Biochemist: A glutamate on one strand of our target offers its backbone to a nanobody's CDR3 for hydrogen bonding. The target is a ParE-like toxin domain protein from a type II toxin-antitoxin system of Clostridia.

Target sequence: MLEYKVSPRAEKYFKKIKDSALKNKFKNAIKEIRKNPYIGKPKKGNLKGILGYDFRYNNTVYEIAYEIIEINGEVVIIILAGTRENFYKELEKYINKL

Starting nanobody: QVQLVESGGGLAQAGGSLRLSCAASGRTSDIFAMAWFRQPPGKEREFVAAGIYISGIEYYADSVKGRFTISRDNAKNTVYLQMNSLKPEDTAVYYCAALVPDDDSSVPKPKYWGQGTQVTVSS

Backbone model:
């Protein structure tokens, strides 16, 4: 599996999850991304270079936004995670603060 | 298309500090990340640190974590490497690199390299 890093914003989101089954869904999603990071869908526009991976849990769609870079092999960079509702706006807001 | 120029290398005592700079010019809008690599004498080039533009994530080699800090000044298109608590094993030629995709679907990788700047740390 590829090496990965988690942004401070995504780390904060994961720590707030109290539902252990949902936490496991995110852990498994990250494992799938690390096995093959191209299972996510490319984003467009000012988010070019970012991929999104979504899954459903209890009638809610969740998404992980990430990017891949090549340094000493490919590394997965987990940018943001959350519910799909307003995810694009939250991702743009996070990136624009940087 | 992208030119990188390092500066700030030199001699330091063990425990000392140096600050490296890397000025980028040309088509800098395509850069996804800036990274520092180093080549110790007689060894292969190794990764030191990277700053990811989109996410703002800083990524460090274990050997420098806690001692080195990467930063940037977007207005000057310049990335810095603040090197503290220097050790003799930090002696190397330091290179900055711009990570850029080969095409729209490619993973960003080191494509443009600076000329390198020598850092020497004495006991």
């Amino acid at each position: 599996m590829l090496e990965y890093k988690v942004s401070p914003r995504a780390e904060k989101y994961f720590k707030k999850i109290k539902d252990s089954a949902l936490k496991n869904k995110f852990k498994n999603a990250i494992k799938e991304i690390r096995k093959n990071p191209y299972i996510g869908k490319p984003k467009k526009g000012n988010l070019k270079g970012i991929l999104g991976y979504d899954f459903r849990y209890n009638n809610t769609v969740y998404e992980i936004a990430y990017e891949i870079i090549e340094i000493n092999g490919e590394v997965v960079i987990i940018i943001l995670a959350g519910t799909r509702e307003n995810f694009y706006k939250e991702l743009e807001k996070y990136i624009n603060k940087l | 298309q992208v030119q990188l120029v390092e500066s700030g290398g030199g001699l330091a005592q063990a425990g000392g500090s140096l600050r490296l700079s890397c000025a980028a010019s040309g088509r800098t809008s395509d850069i996804f990340a800036m990274a520092w690599f180093r080549q110790p004498p007689g060894k292969e080039r190794e990764f030191v640190a990277a700053g990811i533009y989109i996410s703002g994530i800083e990524y460090y080699a274990d050997s420098v974590k806690g001692r080195f800090t990467i930063s940037r000044d977007n207005a000057k298109n310049t990335v810095y490497l603040q090197m503290n608590s220097l050790k003799p094993e930090d002696t190397a030629v330091y290179y900055c690199a711009a990570l850029v995709p080969d095409d729209d679907s490619s993973v960003p990788k080191p494509k443009y390299w600076g000329q390198g700047t020598q850092v020497t740390v004495s006991s």

Numbering is sequential along each chain, with no antibody scheme. What evidence do we have?

Structural biologist: The structures and binding outcomes are all computed predictions, with nothing measured. Each variant makes substitutions in the best nanobody so far, the reference, and is compared with it.

Biochemist: Take I54D/P108D first. In CDR2, I54 lies against target I50, I79 and I95, while P108 in CDR3 makes that backbone hydrogen bond with target E70.

Structural biologist: The modelled interaction gets weaker, and the nanobody cannot be placed reliably. A carboxylate probably suits that isoleucine cluster poorly, though either substitution could be responsible.

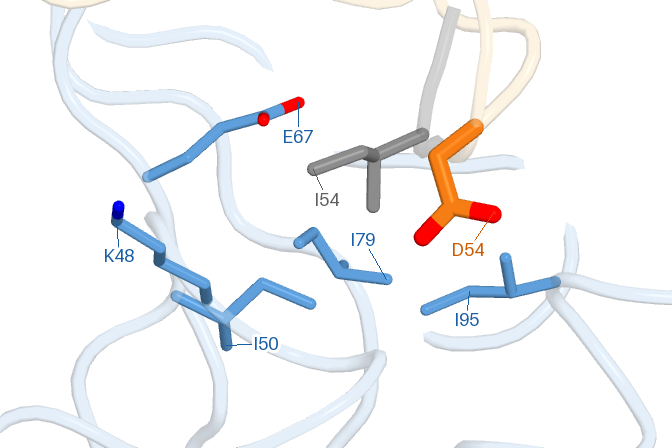
I54D laid onto the reference pose near target I50, I79 and I95, with the old side chain gray, the new one orange and target residues blue. The close-ups each come from a single predicted structure, whose polar contacts are dashed; only those that persist from model to model count as bonds in the text.

Biochemist: What about D104Y? In CDR3, D104 forms a salt bridge with target K48.

Structural biologist: That is a predicted loss, with an uncertain binding position. Tyrosine has no negative charge to offer the lysine, which may explain it.

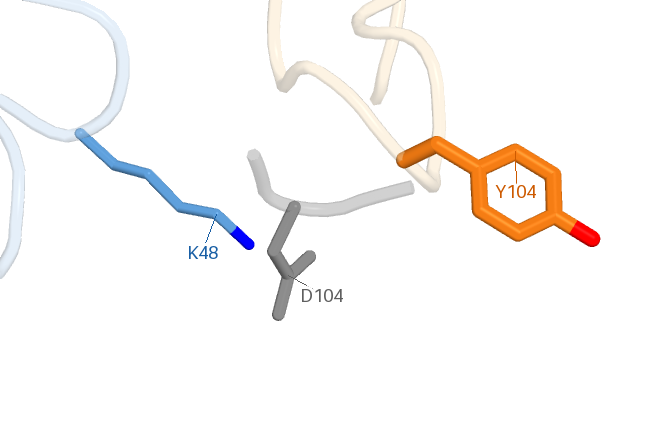
D104Y laid onto the reference pose beside target K48.

Biochemist: K109E reverses the charge of a CDR3 lysine that grazes target E70.

Structural biologist: It is predicted to impair binding, and no dependable arrangement emerges. Repulsion between the neighbouring glutamates is a plausible cause.

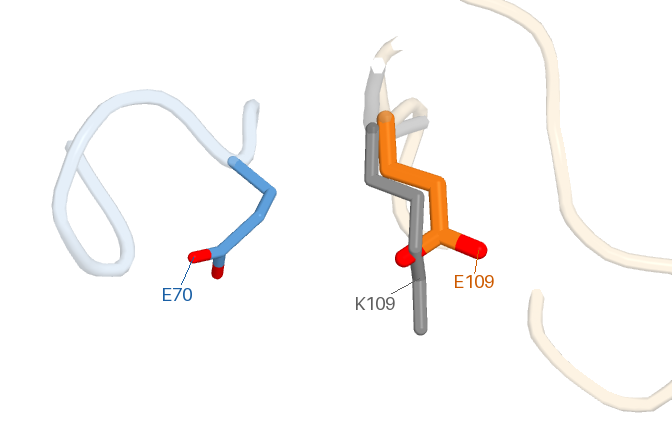
K109E with target E70.

Biochemist: And F32R/D103E? F32 in CDR1 rests on target G49, and D103 in CDR3 has no lasting contact.

Structural biologist: A large predicted gain makes this the reference. R32 only brushes target K48 and G49, and E103 still has no steady partner. The contacts do not explain the gain, and neither substitution can take the credit alone.

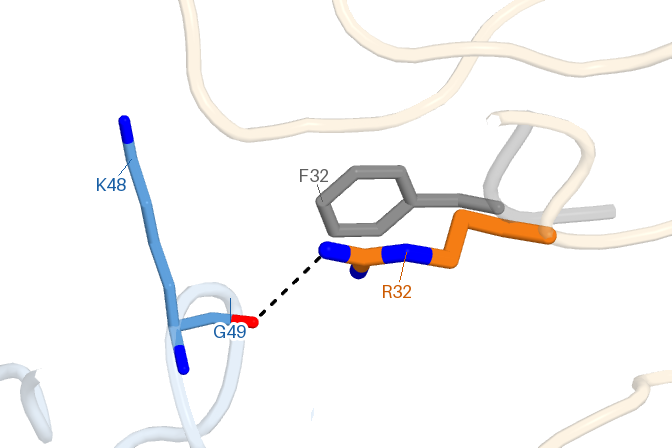
F32R beside target K48 and G49.

Biochemist: R32F/I57V restores the phenylalanine near target K48 and G49, and shortens CDR2's I57, which lies over target K5, V6, S7 and I77.

Structural biologist: Predicted affinity is far lower, with no trustworthy placement. E103 is still present, which hints that R32 matters, but the valine confounds the comparison.

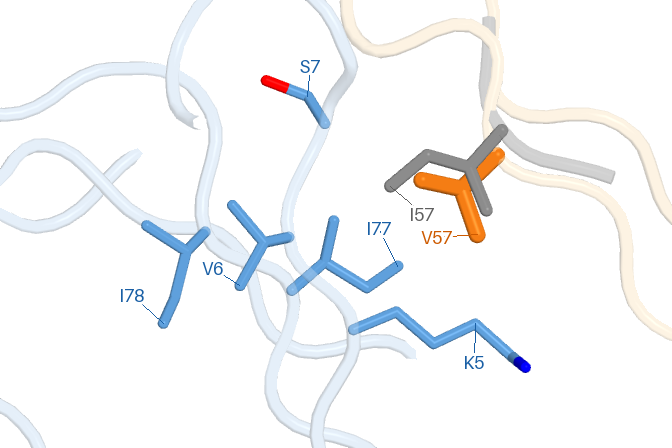
I57V with target K5, V6, S7 and I77.

Biochemist: R32P/I54V replaces the same lightly touching arginine and trims I54, which now meets target I50, E67, I79 and I95.

Structural biologist: This scores far below the reference. P32 has no steady contact, and V54 keeps target I50 and I95 but trades E67 and I79 for L80. Binder I57 also loses target V6, and binder Y59 loses V75. Proline may distort CDR1, or valine may underfill the hydrophobic patch.

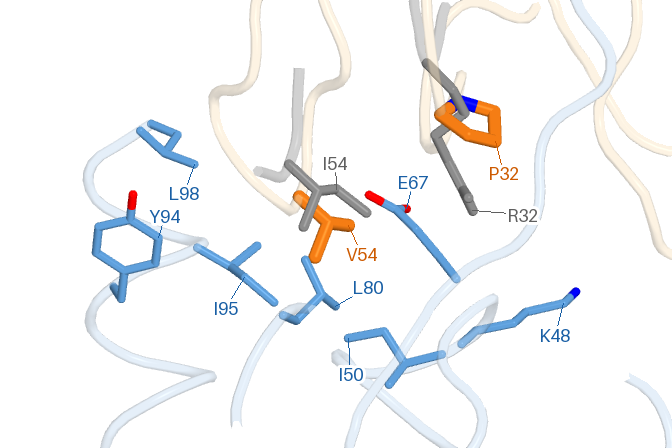
I54V and R32P with target K48, I50, E67, L80 and I95.

Biochemist: How does A50G/K109R fare? CDR2's A50 just reaches target I71, and K109 leans on target E70.

Structural biologist: Predicted binding is about unchanged, so the reference stays. R109 adds a salt bridge with E70, G50 still skims I71, and binder A35 now meets I71 too, while binder V107 loses target Y38. An exposed salt bridge may be worth little, or the changes may cancel.

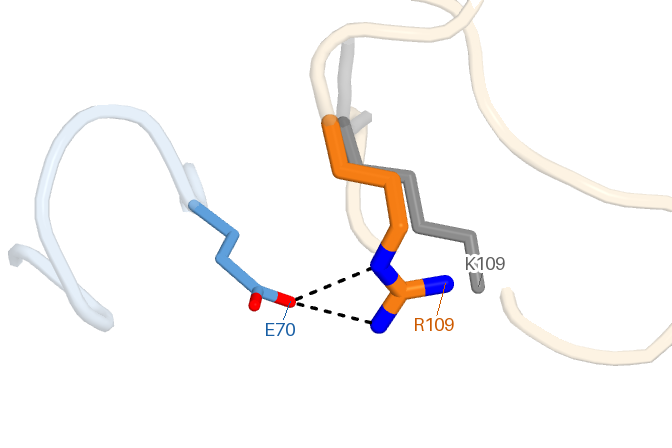
K109R beside target E70.

Biochemist: L99I/K109P also replaces that lysine beside target E70, along with CDR3's L99, which lightly touches target I69, E70 and I71.

Structural biologist: The result is a predicted loss. Binder I99 and A50 settle against I71, and binder V107 reaches target E74, but P109 hardly meets E70. Binder Y59 loses its hydrogen bond to target E3 and its contact with V75. A reshaped CDR3 might be disturbing the wider interface.

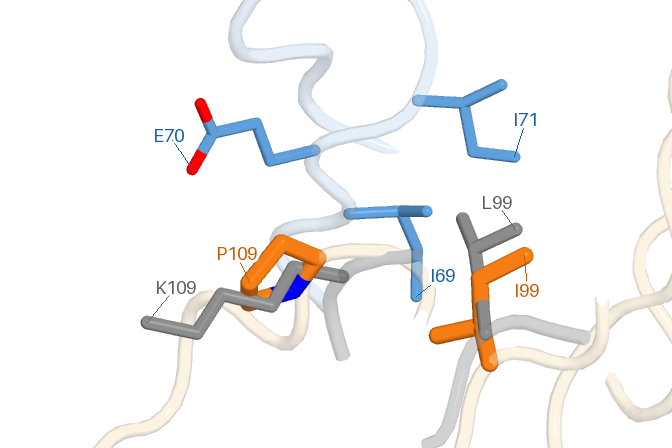
L99I and K109P with target I69, E70 and I71.

Biochemist: I52V/I57V shortens two CDR2 isoleucines. I52 sits on target I69, and I57 on target K5, V6, S7 and I77.

Structural biologist: It scores about level with the reference and is not kept. V52 only grazes target E67, I69 and I77, V57 keeps all but V6, and binder K109 slips off E70. Valine seems tolerated at 57, which points to R32F as the likelier problem in R32F/I57V.

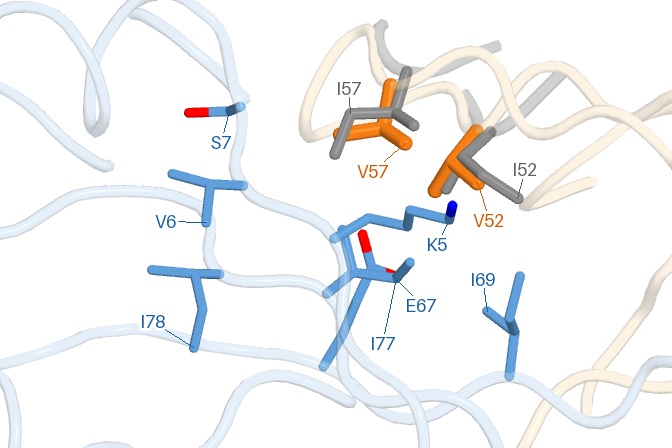
I57V and I52V with target K5, S7, E67, I69 and I77.

Biochemist: V107I enlarges a CDR3 valine nestled against target Y38, I68, I69 and E70.

Structural biologist: Predicted affinity hardly moves, so valine stays. I107 keeps I68, I69 and E70 but loses Y38, and the extra carbon apparently finds nothing useful to fill.

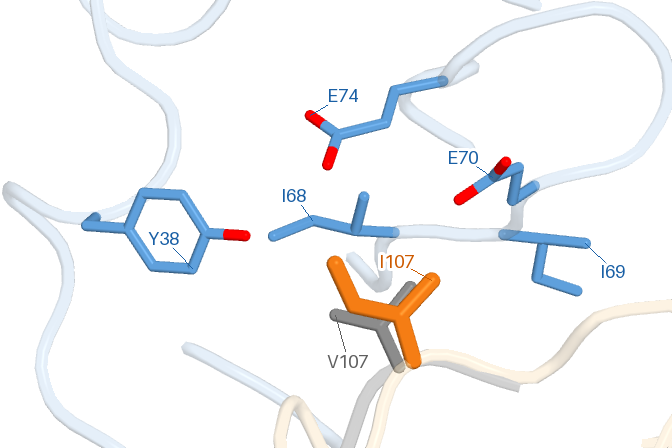
V107I among target Y38, I68, I69 and E70.

Biochemist: What of S106R, at a CDR3 position with no regular target contact?

Structural biologist: The modelled interaction is much the same, and the reference stands. R106 comes close to the like charge of target K48, but solvent exposure may soften the repulsion.

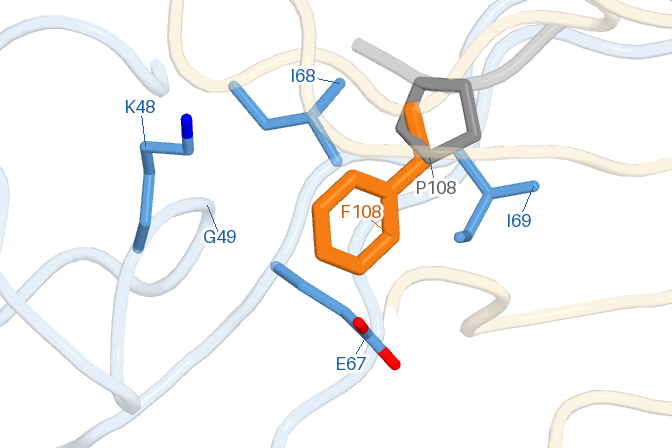
S106R near target K48.

Biochemist: K109L removes the charge from the side chain resting on target E70.

Structural biologist: There is no clear predicted change, and it is not carried forward. Leucine still lies against E70, though binder V107 loses target Y38. With arginine and leucine tolerated and glutamate disfavored, avoiding negative charge here seems more important than supplying positive charge.

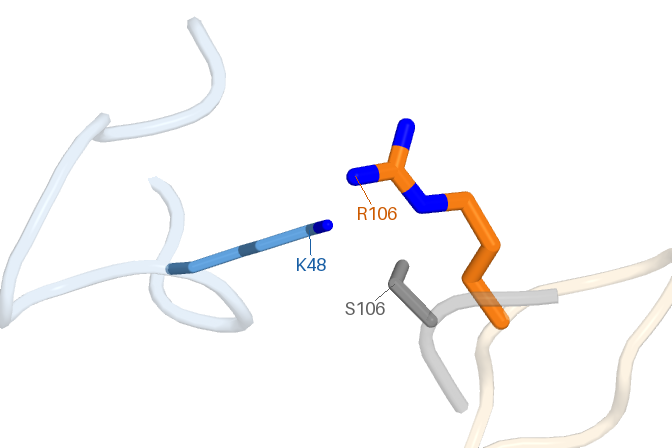
K109L with target E70.

Biochemist: A50Y/L99Y puts tyrosines where A50 skims target I71 and L99 skims target I69, E70 and I71.

Structural biologist: The modelled interaction gets much weaker, and the nanobody shifts. Y50 contacts I71 and Y99 hydrogen-bonds to E70's backbone. Binder R32 and P101 reach target N46 and K48 respectively, but binder Y59 loses V75 and binder V107 loses I69. Together the rings probably crowd the interface out of position.

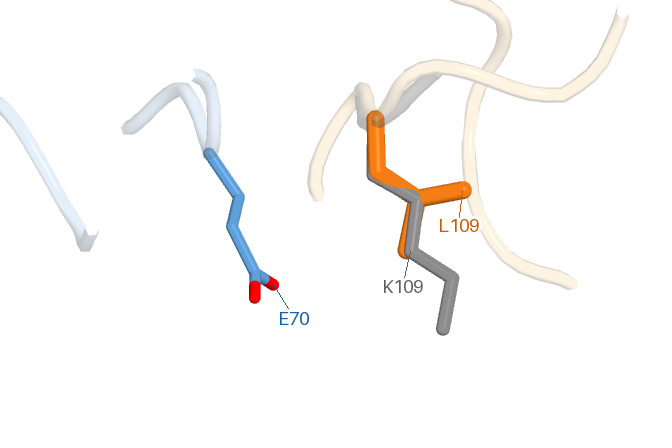
L99Y beside target I69, E70 and I71.

Biochemist: Consider Y59R/V107T. CDR2's Y59 hydrogen-bonds to target E3 and lies against E3, K5, I71 and V75. V107 meets target Y38, I68, I69 and E70.

Structural biologist: That brings a large predicted loss despite new polar contacts. R59 forms a salt bridge with E3, bonds to I71's backbone and keeps V75, while T107 hydrogen-bonds to Y38. These bonds may not repay the lost aromatic packing or the cost of stripping water from polar groups.

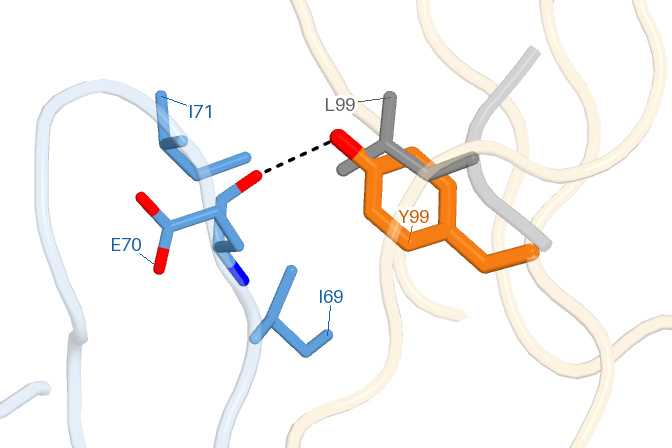
V107T's fellow CDR3 position aside, this view shows L99Y with target I69, E70 and I71.



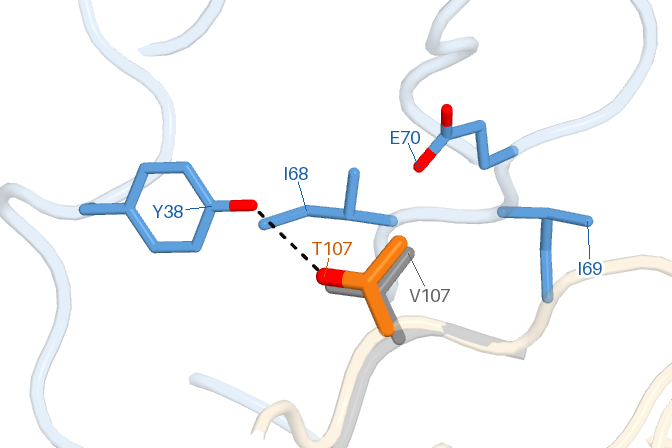
V107T among target Y38, I68, I69 and E70.

Biochemist: V107Y alone puts a ring in place of that valine, against target Y38 and I68 through E70.

Structural biologist: It is predicted to impair binding. Y107 hydrogen-bonds to Y38, keeps I68 and reaches target E74, but leaves I69 and E70. Binder I54 gains a backbone hydrogen bond to target Y94. The ring is probably too large to sit along the strand as valine or isoleucine does.

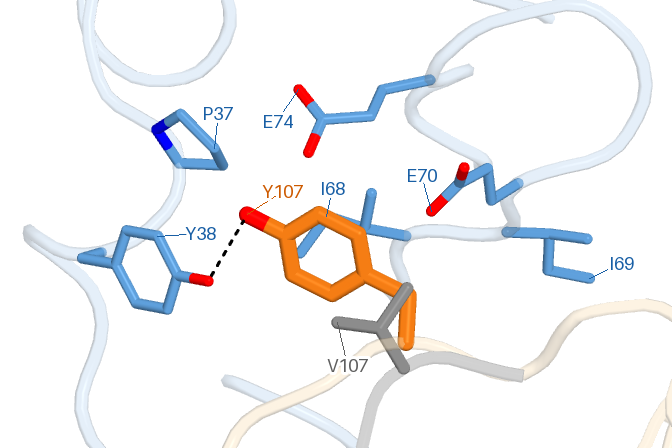
V107Y with target Y38, I68, I69, E70 and E74.

Biochemist: And Y59R/P108F, which in sequence falls between V107I and S106R? It replaces the same tyrosine at target E3, K5, I71 and V75, plus P108, which touches target I69 and bonds to E70's backbone.

Structural biologist: Predicted affinity is lower. R59 makes a salt bridge with E3 but loses the tyrosine's packing. F108 contacts target G49, E67 and I69 and adds a backbone bond with I68, while CDR2 loses contacts with target I50, Y94 and V6. Losses around CDR2 may outweigh any benefit at 108.

Biochemist: R32L/I52R removes the arginine near target K48 and G49, and introduces one where I52 rests on target I69.

Structural biologist: It scores far below the reference, and its position on the target is uncertain. A charge against I69 is probably unfavorable, and losing R32 may contribute.

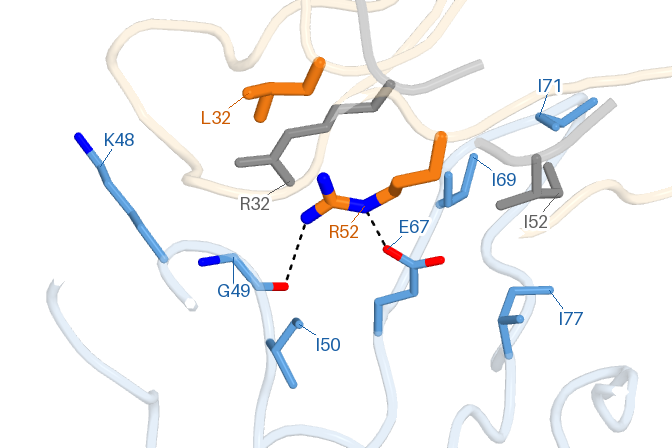
I52R and R32L with target K48, G49, E67 and I69.

Biochemist: I57V/P101L shortens the isoleucine over target K5, V6, S7 and I77, and replaces a CDR3 proline that has no steady contact.

Structural biologist: The modelled interaction gets stronger, and this becomes the reference. L101 lies against target K48 and G49. V57 gives up V6, binder Y59 loses I71, and binder K109 loses E70. Leucine's new packing is a plausible cause, although no variant isolates it.

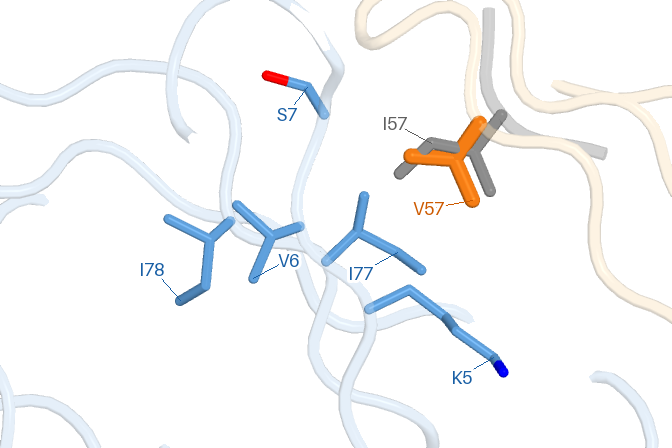
I57V beside target K5, V6, S7 and I77.

Biochemist: P108I changes only the proline that touches target I69 and bonds to E70's backbone.

Structural biologist: It is predicted to improve binding and is carried forward. I108 contacts target E67 and I69 and makes backbone hydrogen bonds with both I68 and E70. Unlike proline, isoleucine has a backbone NH to donate, which likely extends the strand pairing. Binder A50 and Y59 gain contact with target I71, and binder E103 with K48, while binder L99 leaves I71 and binder V107 leaves I69 and E70.

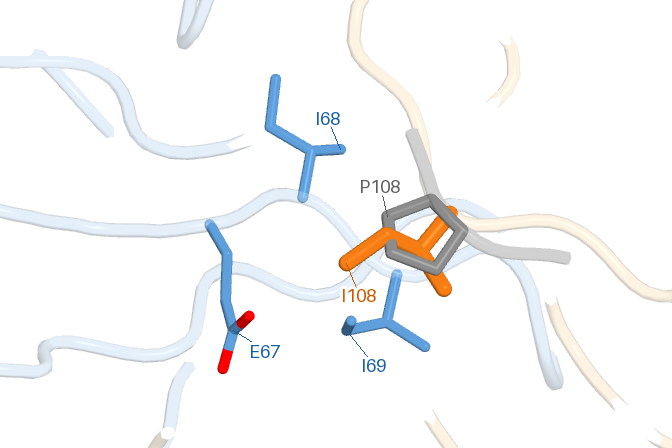
P108I with target E67, I68 and I69.

Biochemist: Which design is best overall?

Structural biologist: The one carrying F32R/I57V/P101L/D103E/P108I. Its predicted affinity is far higher than the starting nanobody's, and its interface is modelled with confidence.

Final sequence: QVQLVESGGGLAQAGGSLRLSCAASGRTSDIRAMAWFRQPPGKEREFVAAGIYISGVEYYADSVKGRFTISRDNAKNTVYLQMNSLKPEDTAVYYCAALVLDEDSSVIKPKYWGQGTQVTVSS

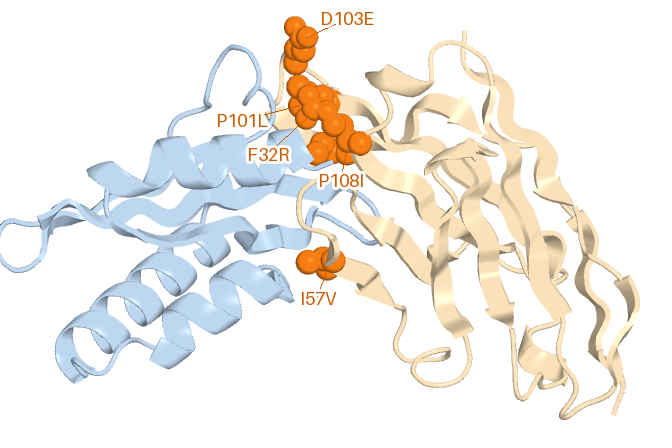
The final complex, with the target pale blue, the binder pale orange and side chains that differ from the start as orange spheres.

Biochemist: So what does this target want from a binder?

Structural biologist: The predictions favor a CDR3 that pairs its backbone with target I68 and E70, with isoleucine at 108 and a compact aliphatic side chain at 107. They favor a hydrophobic CDR2: I52 on target I69, I54 among target I50, I79 and I95, isoleucine or valine at 57, and Y59 combining packing with a hydrogen bond to target E3.

Around target K48, the best design has R32 bonding to the backbone, L101 supplying packing and E103 forming a salt bridge, and it keeps D104. The predictions disfavor glutamate at 109 and tyrosine at 104 or 107. On the less certain evidence of paired substitutions, they also disfavor replacing R32, placing charges at 52, 54 or 59, and crowding target I71 with rings at 50 and 99.